Designing an antibody Fv against an acyl carrier protein

A phenylalanine in a loop, just ahead of a short strand, marks this site on an acyl carrier protein from Bacillota. In the starting antibody Fv, two heavy-chain phenylalanines meet its ring. Every structure and outcome here comes from computation, and no affinity has been measured.

Target sequence: MEKKRIIEAIHEQVKAADFDDHGKAVLSMKDVADGQLIMDVLEELKSDTTFDFDFDLDKMELTVHNPEDDLDGFIRRHPSPQKCK

Starting design: VH: EVQLVESGGGLVQPGGSLRLSCAASGFDVLIHTIHWVRQAPGKGLEWVASINDFFGKTSYADSVKGRFTISADTSKNTAYLQMNSLRAEDTAVYYCARTGTRKEYGGGYSRALFYWGQGTLVTVSS VL: DIQMTQSPSSLSASVGDRVTITCRASQSVVILLAWYQQKPGKAPKLLIYSASYLQSGVPSRFSGSRSGTDFTLTISSLQPEDFATYYCQQGYSYPFTFGQGTKVEIK

Predicted structure:
Amino acid sequence: MEKKRIIEAIHEQVKAADFDDHGKAVLSMKDVADGQLIMDVLEELKSDTTFDFDFDLDKMELTVHNPEDDLDGFIRRHPSPQKCK
Amino acid sequence: EVQLVESGGGLVQPGGSLRLSCAASGFDVLIHTIHWVRQAPGKGLEWVASINDFFGKTSYADSVKGRFTISADTSKNTAYLQMNSLRAEDTAVYYCARTGTRKEYGGGYSRALFYWGQGTLVTVSS
Amino acid sequence: DIQMTQSPSSLSASVGDRVTITCRASQSVVILLAWYQQKPGKAPKLLIYSASYLQSGVPSRFSGSRSGTDFTLTISSLQPEDFATYYCQQGYSYPFTFGQGTKVEIK
């Protein structure tokens, strides 16, 4: 199973999504892949980007934040970067 | 080993068109914001445009809006800057750049430009 | 648009000097302020992000600070390789904007 295919499937849903006034959209993951595989991909993607993802495994629902639509809210949810020491 | 390599610069007459390429390696263009920044000879840095292909978002400086188009081709892992109706004041070295990741910031959010290409020169001259 | 006013435009300093460059934003950018170093014929290099965080591989003699909309880049002991042009950049609001640059020269 390939990480790229899951990312592309999420991207296709993001392109079609209705984002709210806070830059959030809720996407169904039921037909994308196994729930644990989705969680594994999202943890890696979250580390490798600045995107904000919250996955509800029981509902198979992914909440995605578009940081360009709610920058102040995004900064509050993600405090200042820690120094690397 | 993140790398960005610009190409497509050259000499063009006013009113002409040119397409710049930003070939990316070591990361996926789809999931990062790519920027174009230019520098006229002997002058400072000017932000030109950005693309976040994952969210379908683009932004432009007022000086280029309506004339320049940023795009990405994820199958080639490359971003583009289509420049139309070129003017003498568009003469510059054009850099592409990428923002950092959560790993690189240690958490949180920053729109600093962590990686830069070496630039490609565009000269607009009659 | 947020203007970034950088000062001085140039300065001369000796190796070992403490150098301070300032940048003022015309409105709040929170902490979304970066500092870059650029040498002739080269791309800019990120030094400081989020006002005060040192980029990996940048010497510890570089530091950044913030007081409201006033930002400072400090080089605690100038080295020969630090003679360059420095730019601040706000990343809070599109269009992103840079200061006009500060050229740091020997003597």

The prefixes H: and L: mark the antibody's heavy and light chains, and unprefixed residues belong to the target. Numbering runs sequentially along each chain rather than following an antibody scheme. Each variant is built on and compared with the incumbent, the best design so far.

1. Arginine in place of H:Gly107 (CDR-H3) and phenylalanine in place of L:Tyr94 (CDR-L3) give a poorer predicted binder. The arginine only grazes His78 and Pro79, much as glycine grazes Pro79 and Pro81, and the light-chain ring still rests on Glu68. Nearby, H:Arg102 loses its backbone hydrogen bond with Thr49. The loop may need glycine's flexibility, though either edit could be responsible.

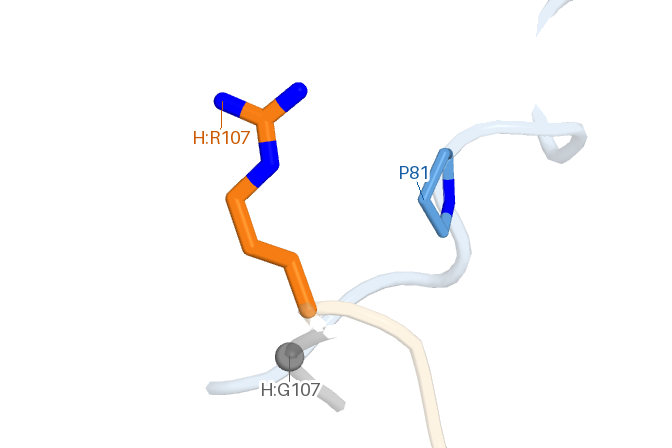
Arginine in place of H:Gly107 near Pro81, with the old side chain gray, the new one orange and the target blue. The close-ups each come from a single predicted structure, whose polar contacts are dashed; the text goes by what most predictions agree on, which may be fewer bonds.

2. With tyrosine in place of H:Phe55 (CDR-H2) and serine in place of H:Thr101 (CDR-H3), the variant is expected to be a weaker binder. In the incumbent, the phenylalanine nestles among Val14, Phe19, Phe51, Val64, His65 and Asn66, while the threonine lies against Asp48 and Thr49. Burying a hydroxyl in that largely nonpolar pocket could be costly, but the variant cannot be placed reliably, so its contacts are unknown.

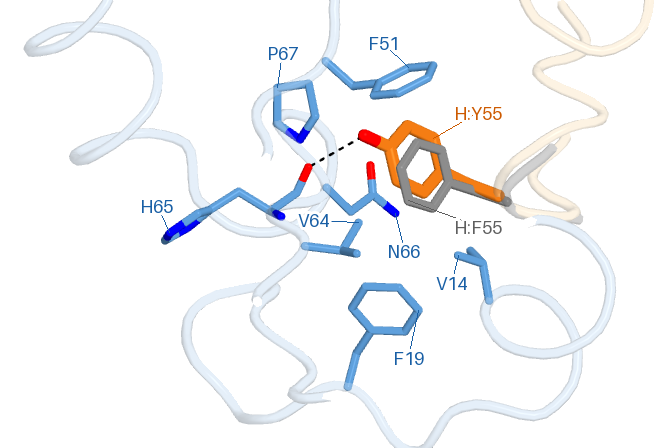
Tyrosine in place of H:Phe55, with Val14, Phe19, Phe51 and Val64.

3. Threonine in place of L:Ser52 (CDR-L2) and lysine in place of L:Tyr92 (CDR-L3) make a poorer predicted binder. The tyrosine both covers Leu71 and hydrogen-bonds to Asp72, whereas lysine offers only a salt bridge to Asp72. The threonine merely brushes Lys83. A new charge pair apparently need not repay the loss of an aromatic ring.

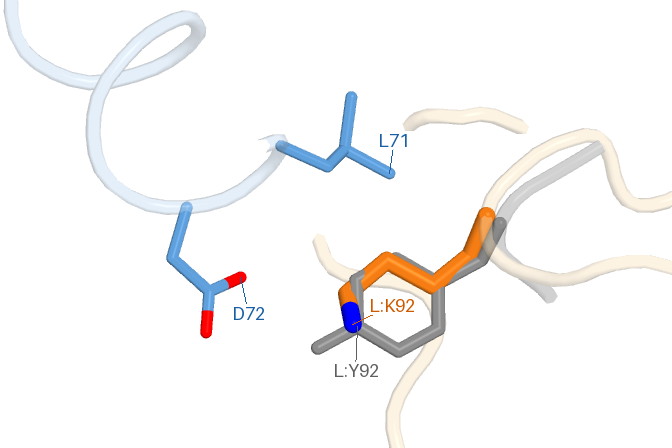
Lysine in place of L:Tyr92, beside Leu71 and Asp72.

4. Glutamate in place of H:Thr101 and leucine in place of H:Gly107 yield a far poorer predicted binder. No dependable binding arrangement emerges. Since the threonine touches Asp48, glutamate may bring like charges together, and leucine may crowd the space near Pro79 and Pro81. The starting design remains the incumbent.

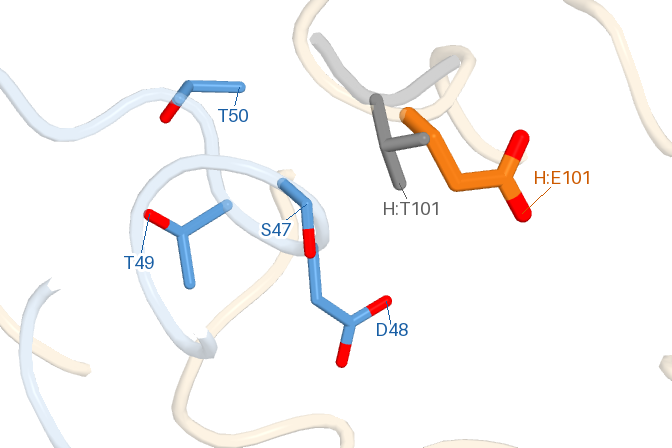
Glutamate in place of H:Thr101, with the target loop from Ser47 to Thr50.

5. The variant with leucine in place of H:Ile31 (CDR-H1) and phenylalanine in place of H:Tyr109 (CDR-H3) is a better predicted binder, and both edits carry forward. Leucine keeps the contact with Leu45 but leaves Thr49. Phenylalanine lets go of Thr50 and stays against Pro67, Leu71 and Phe74, nonpolar neighbors that plausibly suit a ring without a hydroxyl. Elsewhere, L:Tyr94 gains a hydrogen bond to Glu68 and H:Asp53 loses one to His11. Neither edit can be credited alone.

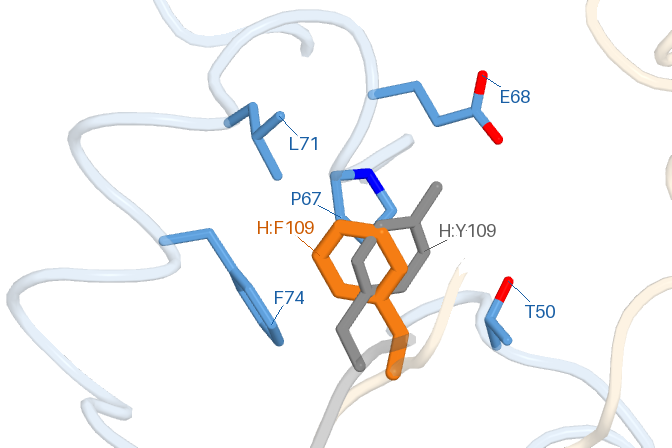
Phenylalanine in place of H:Tyr109, among Thr50, Pro67, Leu71 and Phe74.

6. Leucine in place of H:Tyr105 and glutamate in place of H:Gly106, both in CDR-H3, leave predicted binding about the same. Neither position makes more than a glancing contact before or after, which may explain the tolerance, although H:Lys103 loses its salt bridge to Asp48. The incumbent stays.

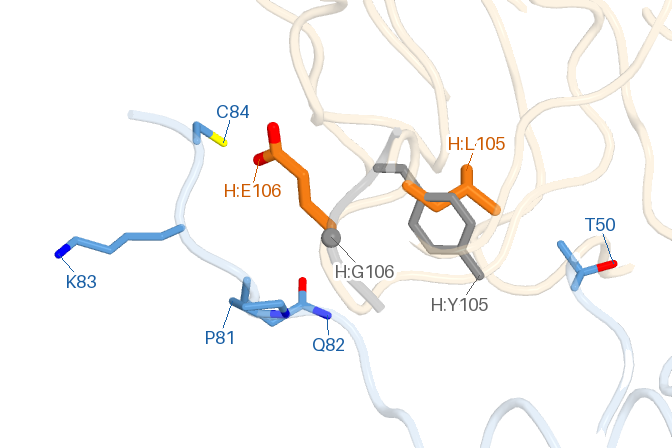
Leucine in place of H:Tyr105 and glutamate in place of H:Gly106, with Thr50, Pro81 and Gln82.

7. Given serine in place of H:Leu31 and leucine in place of L:Tyr53 (CDR-L2), the antibody is expected to be a much weaker binder. In the incumbent, H:Leu31 meets Leu45, while the tyrosine lies along Pro81 and Gln82 and hydrogen-bonds to the Pro81 backbone. Serine offers little nonpolar surface, and leucine has neither ring nor hydroxyl. Both losses could matter, but the modelled complex is too uncertain to show them.

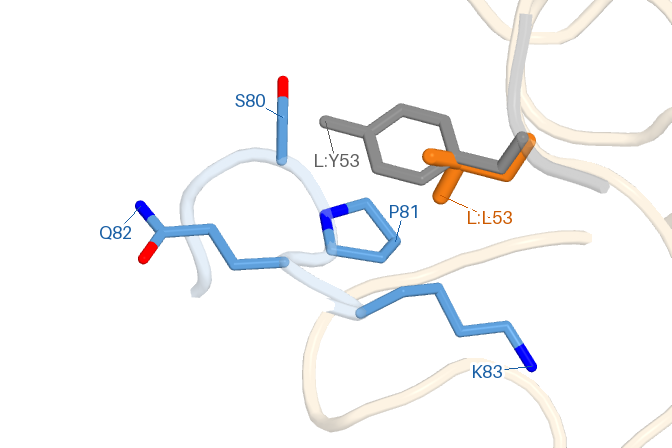
Leucine in place of L:Tyr53, alongside Ser80, Pro81, Gln82 and Lys83.

8. Alanine in place of H:His32 (CDR-H1) and serine in place of H:Thr101 produce a comparable predicted binder, and neither is kept. Alanine gives up a faint contact with Asp48. Serine preserves the packing against Asp48 and Thr49 and adds a hydrogen bond to the Ser47 backbone. Its acceptance here suggests that the tyrosine is the more damaging edit in variant 2.

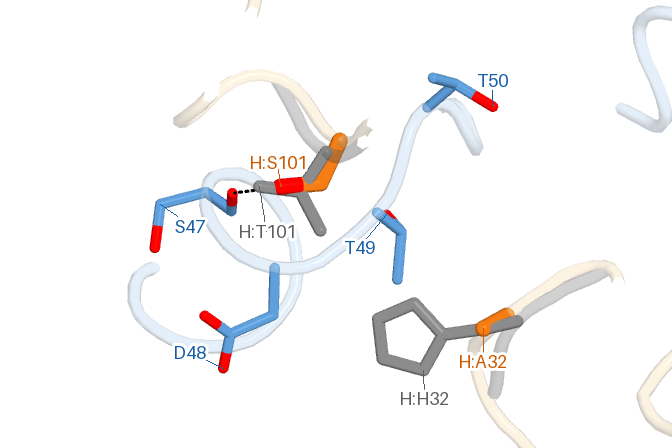
Serine in place of H:Thr101 and alanine in place of H:His32, near Ser47, Asp48 and Thr49.

9. Glycine in place of H:Phe54 and glutamine in place of H:Phe55 result in a far poorer predicted binder. Glycine only skims the surface, whereas the ring presses on His11, Val14 and Phe51. Glutamine retains Phe19 and Phe51 and hydrogen-bonds to Asn66 and Asp69, but loses Val14. The antibody shifts, and H:Arg102 loses hydrogen bonds to Lys46 and Thr49. The new polar contacts seem unable to replace two buried rings.

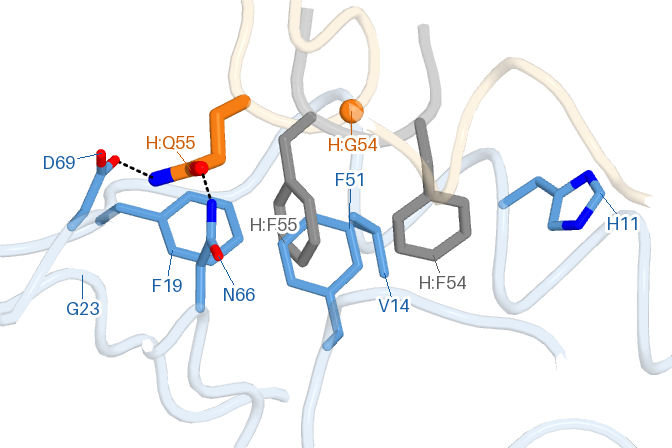
Glycine in place of H:Phe54 and glutamine in place of H:Phe55, with Val14, Phe19, Phe51, Asn66 and Asp69.

10. With aspartate in place of H:Asn52 and proline in place of H:Asp53, both in CDR-H2, the variant is expected to be a stronger binder and becomes the incumbent. The new aspartate drops asparagine's contact with Phe51, and proline, like its predecessor, scarcely reaches His11. The gains lie elsewhere: H:Phe54 now meets Ile10 and Phe53, and H:Phe109 meets His78. Proline restricts the backbone, so the pair may work by shaping the loop that presents the rings.

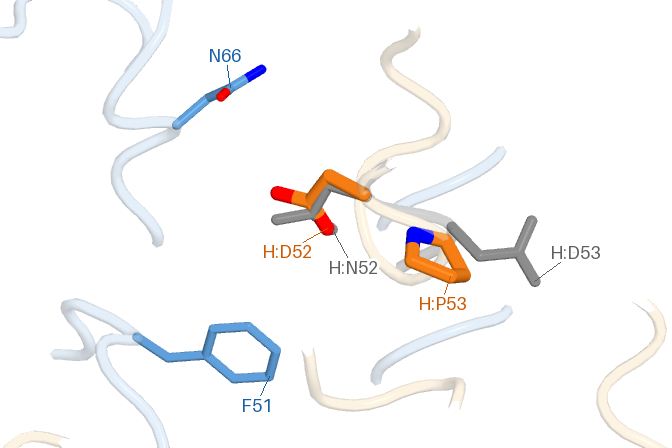
Aspartate in place of H:Asn52 and proline in place of H:Asp53, with Phe51 and Asn66.

11. Leucine in place of H:Tyr105 and aspartate in place of L:Ser52 give a better predicted binder, and both join the incumbent. Where serine hardly reaches Lys83, aspartate lies against it, forming a salt bridge and a backbone hydrogen bond. The leucine stays peripheral, and H:Lys103 loses its bridge to Asp48, both as in variant 6. The new charge pair is therefore the likelier source of the gain, though it is not tested alone.

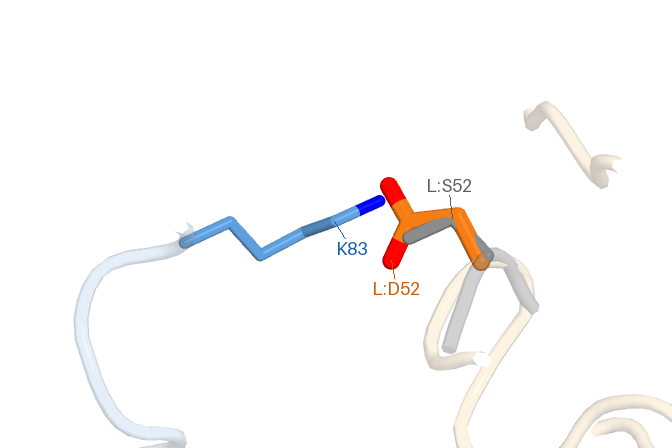
Aspartate in place of L:Ser52, beside Lys83.

12. A variant carrying methionine in place of H:Leu30 (CDR-H1) and alanine in place of H:Gly108 (CDR-H3) is a poorer predicted binder. Methionine keeps His11 and adds Ile7, but of glycine's light contacts from His78 to Pro81, alanine retains only the last. H:Phe54 also leaves Ile10, and L:Leu32 leaves Ile75. The larger side chains may disturb packing elsewhere.

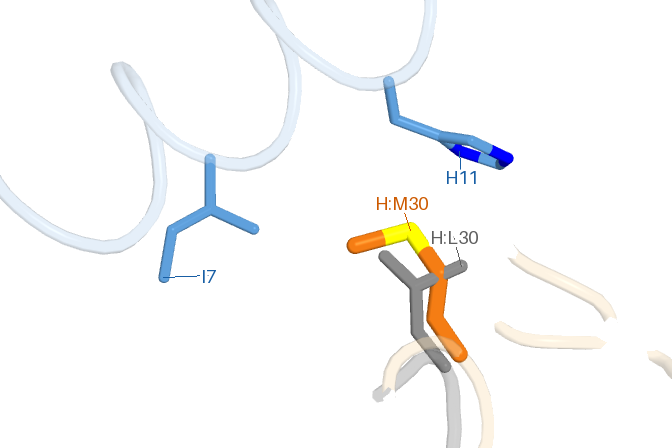
Methionine in place of H:Leu30, near Ile7 and His11.

13. Tyrosine in place of H:Leu30 and phenylalanine in place of L:Leu32 (CDR-L1) make a much poorer predicted binder. Tyrosine reaches Ile7 as well as His11, and phenylalanine keeps leucine's contact with Ile75, which L:Tyr92 no longer touches. Crowding is possible, but these modest changes do not explain so large a drop.

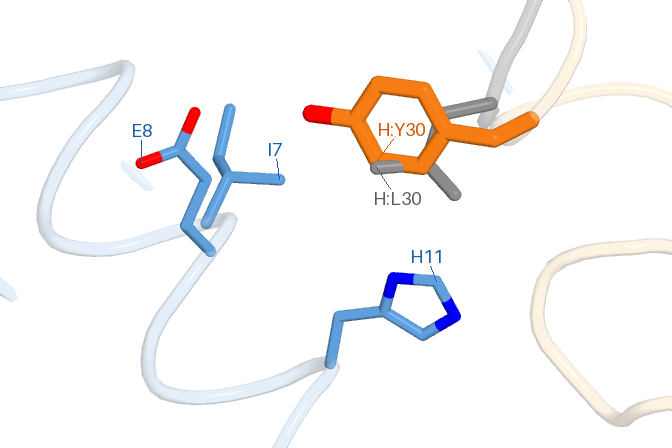
Tyrosine in place of H:Leu30, with Ile7, Glu8 and His11.

14. With threonine in place of H:Asp28 and glutamine in place of H:His32, both in CDR-H1, the variant is expected to be a far weaker binder. Neither residue at H:28 holds a target contact, while glutamine turns histidine's faint touch into a hydrogen bond to the Asp48 backbone. Despite some other gains, H:Thr101 leaves Thr49, H:Phe54 leaves Ile10, and H:Arg102 loses its hydrogen bond to Lys46. This reshuffling may contribute, but does not clearly account for the size of the loss.

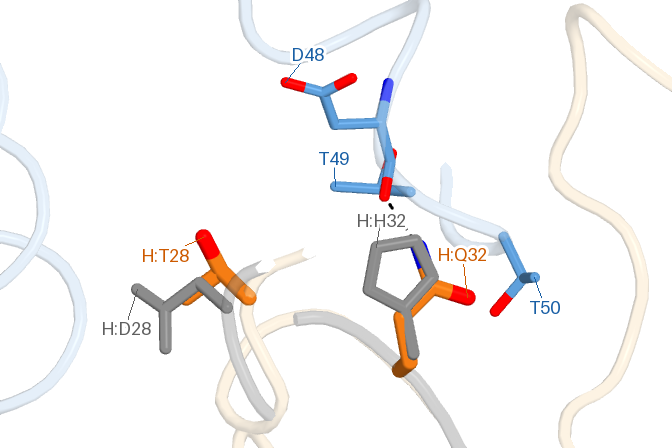
Glutamine in place of H:His32 and threonine in place of H:Asp28, with Asp48, Thr49 and Thr50.

15. Threonine in place of H:Phe55 and threonine in place of L:Ile31 (CDR-L1) leave a far poorer predicted binder. The heavy-chain threonine keeps only Phe51, abandoning Val14, Phe19, Val64 and Asn66, and the antibody moves on the target. The light-chain edit forfeits just a marginal contact with Ser80, so the underfilled pocket is the more probable cause.

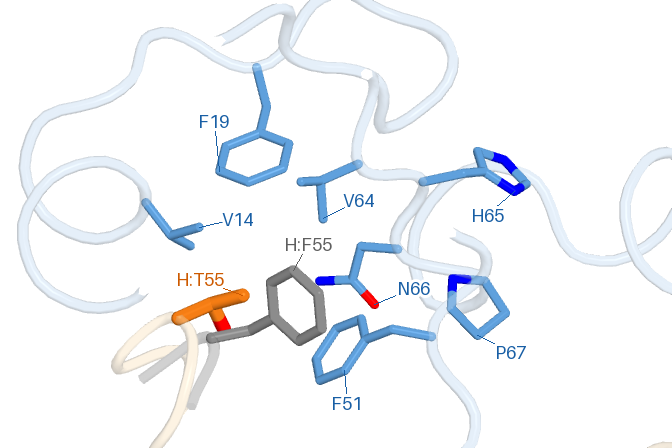
Threonine in place of H:Phe55, among Val14, Phe19, Phe51, Val64 and Asn66.

The best design overall is variant 11, a far better predicted binder than the start, with a confidently modelled interface. It carries the new residues H:Leu31, H:Asp52, H:Pro53, H:Leu105, H:Phe109 and L:Asp52.

Final design: VH: EVQLVESGGGLVQPGGSLRLSCAASGFDVLLHTIHWVRQAPGKGLEWVASIDPFFGKTSYADSVKGRFTISADTSKNTAYLQMNSLRAEDTAVYYCARTGTRKELGGGFSRALFYWGQGTLVTVSS VL: DIQMTQSPSSLSASVGDRVTITCRASQSVVILLAWYQQKPGKAPKLLIYSADYLQSGVPSRFSGSRSGTDFTLTISSLQPEDFATYYCQQGYSYPFTFGQGTKVEIK

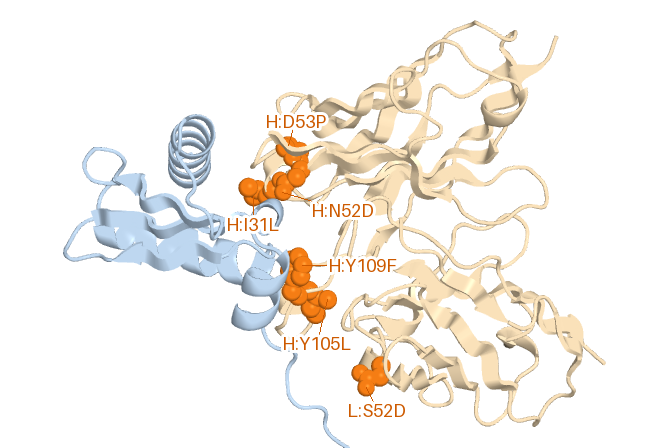
The final complex, with the target pale blue, the antibody pale orange and the side chains that differ from the start as orange spheres.

The predictions favor phenylalanines at H:54 and H:55 to fill the nonpolar surface around Val14, Phe19 and Phe51, preceded by aspartate and proline. Further nonpolar packing comes from leucines at H:30 and H:31 by His11 and Ile7, H:Phe109 on Leu71 and Phe74, and L:Leu32 on Ile75. Around these patches, the favored design has H:Arg102 bonding to the backbone between Lys46 and Phe51, and tyrosines at L:53 and L:92 that both pack and hydrogen-bond. Its charges are complementary: H:Lys57 pairs with Asp69, H:Arg111 with Glu68, and L:Asp52 with Lys83.

With the caution that all edits come in pairs, the predictions disfavor polar or small replacements for the CDR-H2 rings, loss of the tyrosine at L:53 or L:92, an acid at H:101, larger residues at H:30, H:107, H:108 or L:32, and threonine at H:28 combined with glutamine at H:32. They give little reason to trade established packing for an extra polar contact.